A minibinder against a PD-(D/E)XK nuclease domain

The target is a PD-(D/E)XK nuclease domain-containing protein from Coprobacillaceae, possibly one domain of it: GNVINAIDYLSDVLENSISYYDNYESFYHGFMIGFLKADGYEVKSNRESGKGRFDIALIPARKTKTCIVIECKHSFHEDDLIEDSQKAAKQIERNDYLKSFESKGYRQVLGYGISFYKKQCYVTKV

The starting design is an 84-residue minibinder: DEEEEIKKLKEELKIDESLDPAAQVIHFMLKAPQYLQSKSKKVRKAIKKRYKELLKVLEKREKEKGENTEPAIKSLREFKKNFD

Folding the sequences together gives this model.
Amino acid sequence: GNVINAIDYLSDVLENSISYYDNYESFYHGFMIGFLKADGYEVKSNRESGKGRFDIALIPARKTKTCIVIECKHSFHEDDLIEDSQKAAKQIERNDYLKSFESKGYRQVLGYGISFYKKQCYVTKV
Amino acid sequence: DEEEEIKKLKEELKIDESLDPAAQVIHFMLKAPQYLQSKSKKVRKAIKKRYKELLKVLEKREKEKGENTEPAIKSLREFKKNFD
Repeated sequence: GNVINAIDYLSDVLENSISYYDNYESFYHGFMIGFLKADGYEVKSNRESGKGRFDIALIPARKTKTCIVIECKHSFHEDDLIEDSQKAAKQIERNDYLKSFESKGYRQVLGYGISFYKKQCYVTKV
Repeated sequence: DEEEEIKKLKEELKIDESLDPAAQVIHFMLKAPQYLQSKSKKVRKAIKKRYKELLKVLEKREKEKGENTEPAIKSLREFKKNFD
């Protein structure tokens, strides 16, 4: 259900960003295995937290572990990658996504803005 | 330039042991690709060094705290295949 859909989306973003390496399928599987097997993470692929929405939230079963919020943007040009990743990270801040999860008792919350263009990506951490 | 890229890489990929193993690996996997695309052999070597350090941190954590790091370590090893 939600877990498979969210992982397919994130994997598509990352596959589009790893064009330099011949074995991006191994990267895709390694990343998915990490997500799927790490501490029973719940994956939500909507934007219902706080005052706005986010593309993906990785929510651990235990609140002493780290929540991860990801906002993705498609760039229209390669030259827009850095700026678009920064806009995605800023959207996480503006919508108080991290504070929303912190108020629910999650001890640590990390945010990432990801932009991609064809086979390239850029990631800005909140 | 190459020197600045290495400095930024070291800052952005600094290992944060306050995070749980899954989060440490996810951070590395999200930030490393932009540096793995570098044509600089020194930059790619620095990434491999950070990979080895993270692997050791996770193995030590399992040994010392009994924390289950196997899924995180497996994910990190699969990811490494992209820069060998």

The site is largely hydrophobic. Target helices contribute I4, F31, F35 and L36, while strands supply Y41, I68, I70, L110, Y112 and the stretch from C121 to K125. The binder meets it mainly with its second helix and the preceding loop. No experimental measurements are used here; all structures and binding outcomes are computed.

The first mutant combines M29K and K60R, and the predicted outcome is improved binding. Binder M29 lay against target F31. In a shifted pose, the lysine rests on target F35 and hydrogen bonds to its backbone, something methionine is poorly equipped to do. Position 60 makes no lasting contact either way, so K29 is the likelier cause, though it is not tested alone. Both mutations are kept.

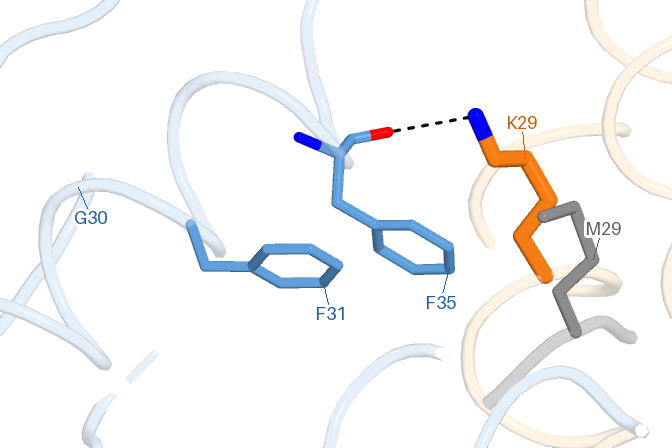
Binder M29K near target F31 and F35, with the old side chain gray, the new one orange and target residues blue. Here and below, any dashes link polar atoms that lie close in one sampled model; a bond that most other predictions lack is treated as absent in the text.

With Q37N, predicted binding seems level with the best design so far. The binder's loop glutamine only grazes target K119, Q120 and C121, and the shorter asparagine only grazes target I4. Little appears to be at stake, and Q37 stays.

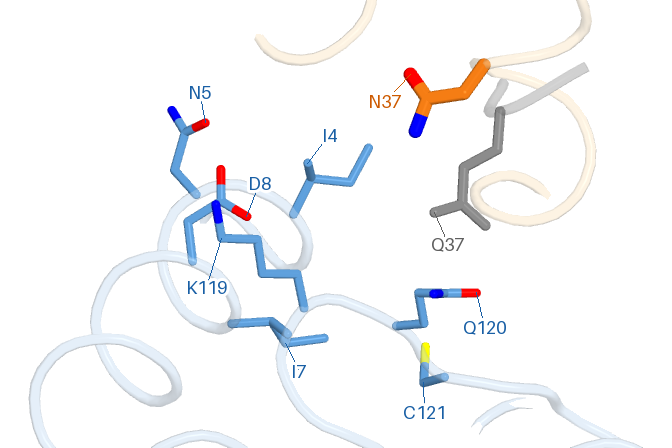
Binder Q37N with target I4, K119, Q120 and C121.

For N82D, in the binder's fourth helix, the computed effect on binding is flat. The asparagine hardly reaches target V3 and I4, whereas aspartate touches target N2 and V3 and hydrogen bonds to the V3 backbone. The added contacts bring no evident benefit, and the mutation is set aside.

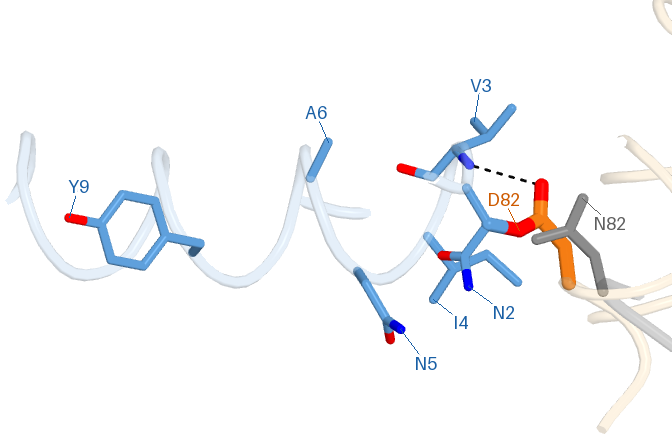
Binder N82D with target N2, V3 and I4.

According to the model, A23I with H27D decreases binding. Isoleucine extends the alanine's contact with target T66 to Y41 and I68, but binder D20 loses its hold on target K65 and the T66 backbone. Aspartate keeps the histidine's hydrogen bond to target Y112 while giving up its packing against K125. Either change could be responsible, and neither is kept.

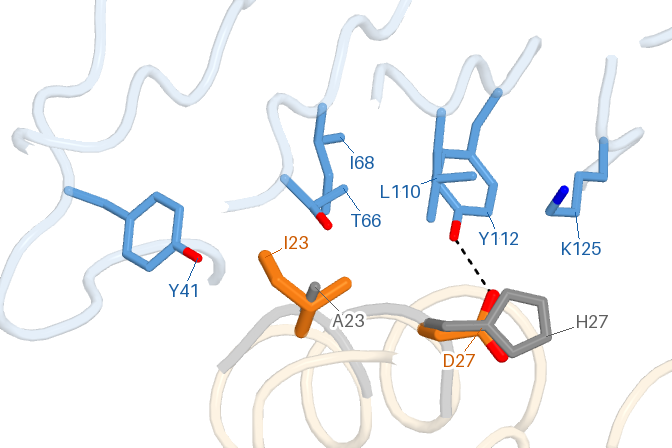
Binder A23I and H27D with target Y41, T66, I68, Y112 and K125.

D20T leaves predicted affinity greatly diminished. In the binder's loop, D20 hydrogen bonds to target Y41 and to both the side chain and backbone of T66, while lying against K65. Threonine lacks the carboxylate's charge and reach, which plausibly removes an anchor. The mutant cannot be placed reliably on the target, so its contacts are unknown. D20 stays.

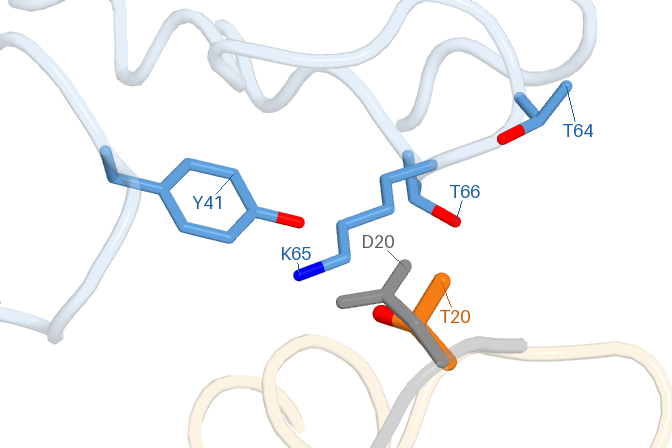
Binder D20T, laid onto the earlier design's pose, with target Y41, K65 and T66.

Introduced together, I26L and K29M compromise predicted affinity. Binder I26 touches target L58 and I68, but leucine retains only I68. The restored methionine trades the hydrogen bond and packing at target F35 for contact with target F27. This fits a useful role for K29, although the paired mutations and a different pose prevent a firm assignment. Both are dropped.

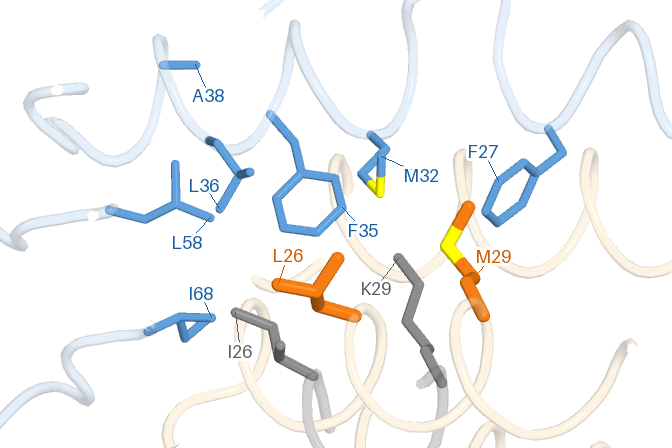
Binder I26L and K29M with target F27, F35, L58 and I68.

The modelled outcome of P33L is an improvement in binding. The proline, in the binder's second helix, has no persistent target contact, while leucine nestles against target F31, F35 and C121. It probably fills an unused hydrophobic patch, and it may also suit the helix better than proline does. This mutant becomes the best design so far.

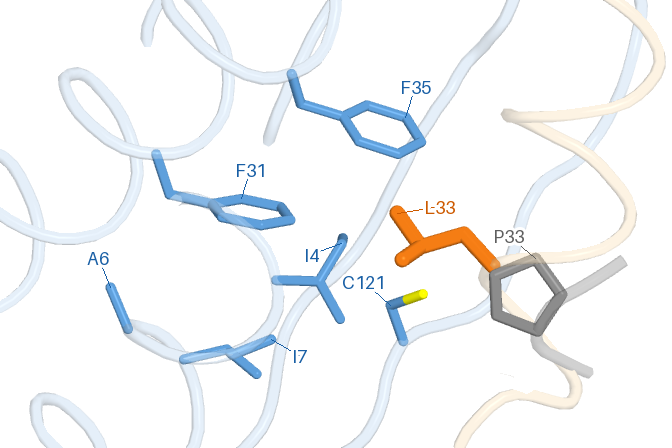
Binder P33L with target F31, F35 and C121.

Pairing Q37N with K49E gives predicted binding about equal to the best design so far. Binder Q37 now leans on target K119, and asparagine exchanges that contact for a hydrogen bond to the K119 backbone. Binder position 49 stays clear of the target with either charge. Neither mutation is retained.

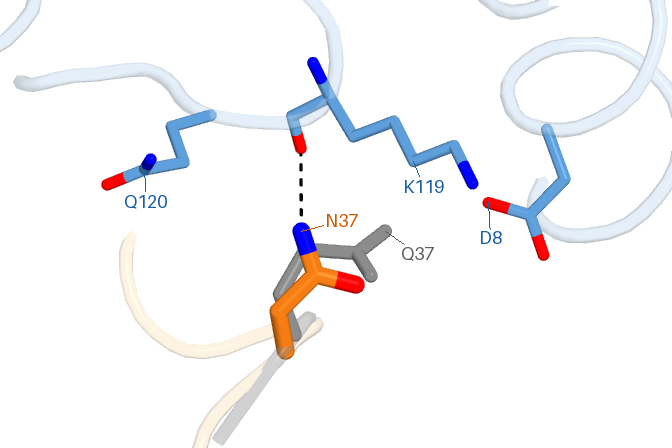
Binder Q37N with target K119 and Q120.

For K31F with N82L, the computed effect on binding is positive. Binder K31 touched target V123 and hydrogen bonded to its backbone. Phenylalanine gives up that bond but spreads across target Y112, V123 and K125, whose ring and aliphatic carbons suit a flat, nonpolar partner. Binder L82 meets target I4, as the asparagine by now did, but with a better matched hydrophobic side chain. Their shares of the gain are unknown, and both are carried forward.

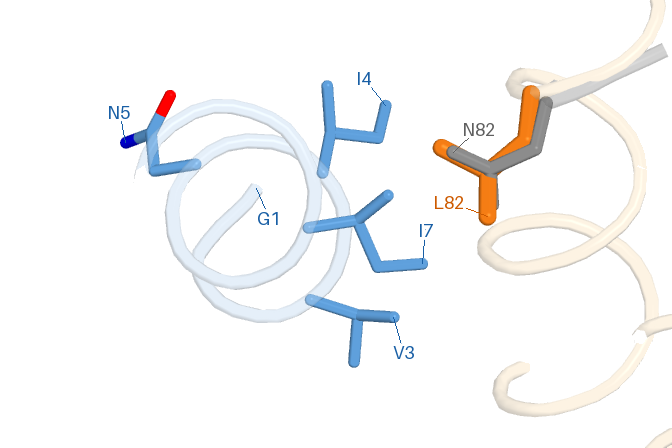
Binder N82L with target V3, I4 and I7.

The model indicates that L19A with L82F weakens binding. Binder L19 rests on target L110, whereas alanine merely brushes T66 and Q108. At binder position 82, phenylalanine loses target I4 and scarcely reaches V3. Each change removes a hydrophobic contact, so either may contribute, and both leucines stay.

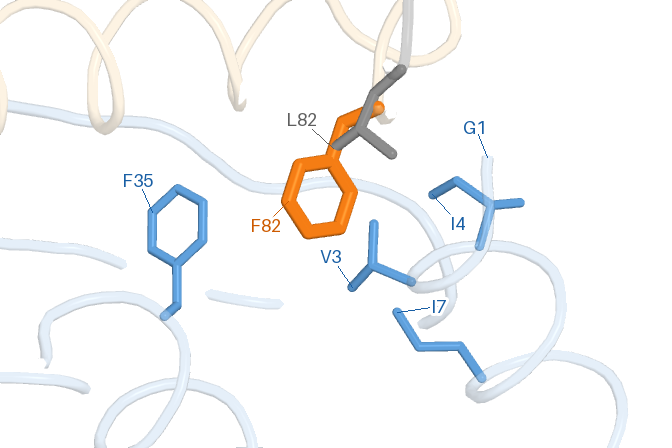
Binder L82F with target V3 and I4.

With L30V, predicted affinity is about retained. The binder's leucine contacts target L36, I70 and Y112, while the smaller valine contacts Y112, I114 and V123. This broad hydrophobic surface apparently offers alternative partners. With no advantage from valine, L30 remains.

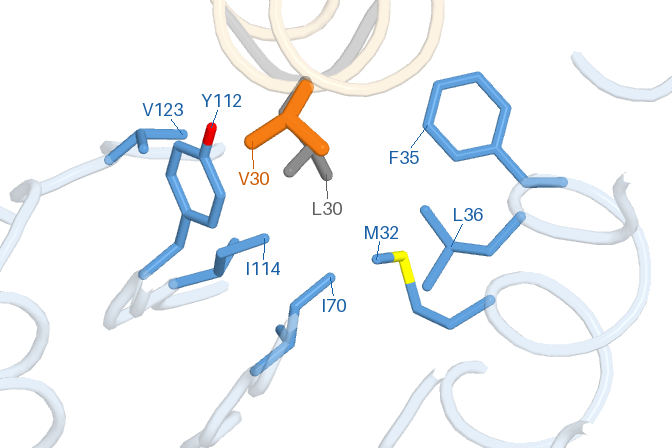
Binder L30V with target L36, I70, Y112, I114 and V123.

The mutant carrying F31W and F79H has a lower predicted affinity. Tryptophan keeps the phenylalanine's partners, target Y112, V123 and K125, and histidine still meets target F35 from the binder's fourth helix. These contacts do not explain the decline. The larger indole may disturb its neighbors, since binder H27 loses target K125, or the more polar histidine may suit target F35 less well. Both mutations are dropped.

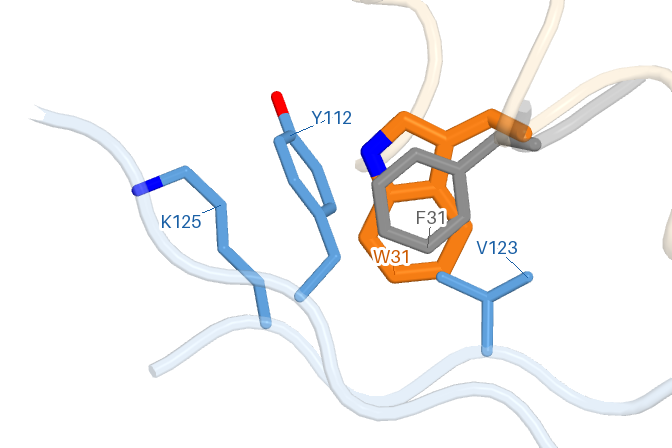
Binder F31W with target Y112, V123 and K125.

L30I with L36V brings essentially no change in modelled binding. Isoleucine keeps the leucine's contacts with target L36, I70 and Y112 and adds V123, again suggesting tolerance at binder position 30. In the loop after that helix, the binder's own L36 only skims target I7, while valine settles against target I4. Neither mutation is adopted.

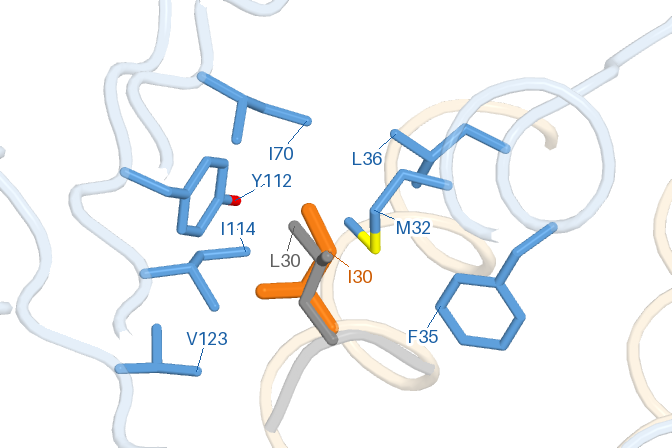
Binder L30I with target L36, I70, Y112 and V123.

With S18L and A23Y, predicted binding seems weaker than for the best design so far. Binder S18 has only a glancing contact with target Q108, and leucine finds no stable partner. Tyrosine reaches beyond target T66 to I68, L110 and Y112, hydrogen bonding to the last. However, binder L19 loses target L110, and binder D20 loses hydrogen bonds to target Y41 and T66. As with A23I, bulk here may dislodge the loop, though neither mutation is tested alone. The pair is discarded.

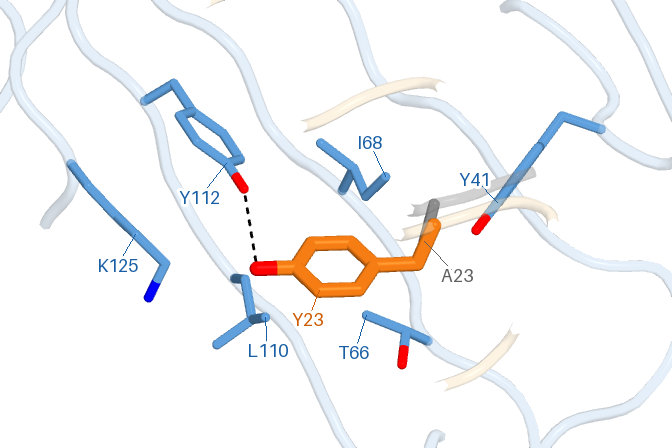
Binder A23Y with target Y41, T66, I68, L110 and Y112.

For F28L with K29V, the computed effect on binding is negative. Binder position 28 has no regular target contact with either residue. Valine still touches target F35 but cannot supply the lysine's hydrogen bond, and binder L33 loses target F35 and C121. The result again points toward K29, although an indirect effect of F28L remains possible. Neither is kept.

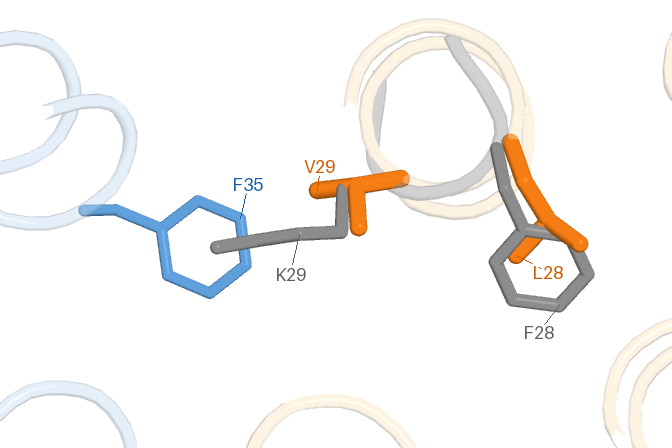
Binder F28L and K29V with target F35.

According to the model, F31D decreases binding. Aspartate forms a salt bridge with target K125 but surrenders the phenylalanine's packing across Y112, V123 and K125. The ion pair apparently cannot repay the lost nonpolar contact. Because this mutation is made alone, it directly supports keeping the binder's F31.

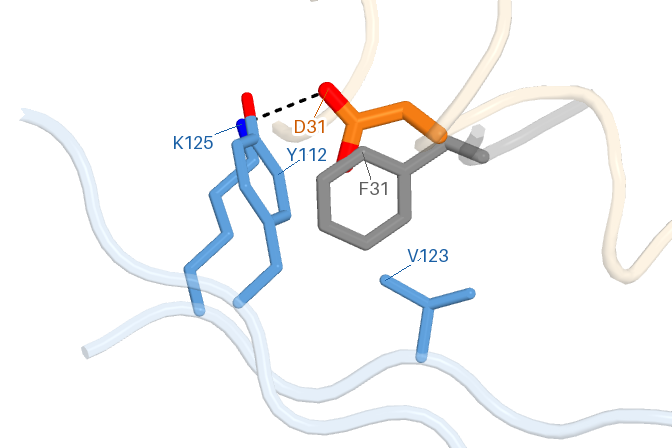
Binder F31D with target Y112, V123 and K125.

The best design overall carries M29K, K31F, P33L, K60R and N82L. It is predicted to bind far better than the start, with a confidently modelled interface: DEEEEIKKLKEELKIDESLDPAAQVIHFKLFALQYLQSKSKKVRKAIKKRYKELLKVLERREKEKGENTEPAIKSLREFKKLFD

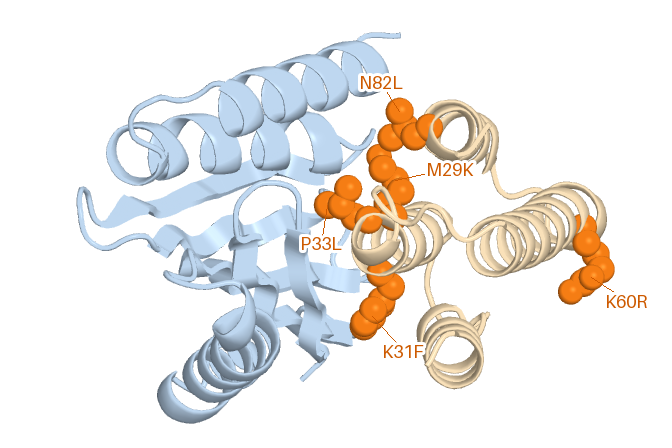
The final complex, with the target pale blue, the binder pale orange and side chains that differ from the start as orange spheres.

For this target, the predictions favor a hydrophobic helix face held by specific polar contacts. The clearest single-mutation evidence supports binder D20 against target Y41 and T66, leucine at binder 33 against target F31, F35 and C121, and phenylalanine at binder 31 across target Y112, V123 and K125. Binder position 30 accepts leucine, isoleucine or valine, and positions 37 and 82 tolerate the polar swaps tried.

Paired mutations suggest, less firmly, keeping binder K29 for the backbone of target F35, a small residue at 23, H27 beside target Y112, and hydrophobic L19, I26, F79 and L82. The changes to avoid are those that remove or displace the binder's D20, or trade its F31 ring for a negative charge. Added contacts are no guarantee of better predicted binding, especially when established ones are lost nearby.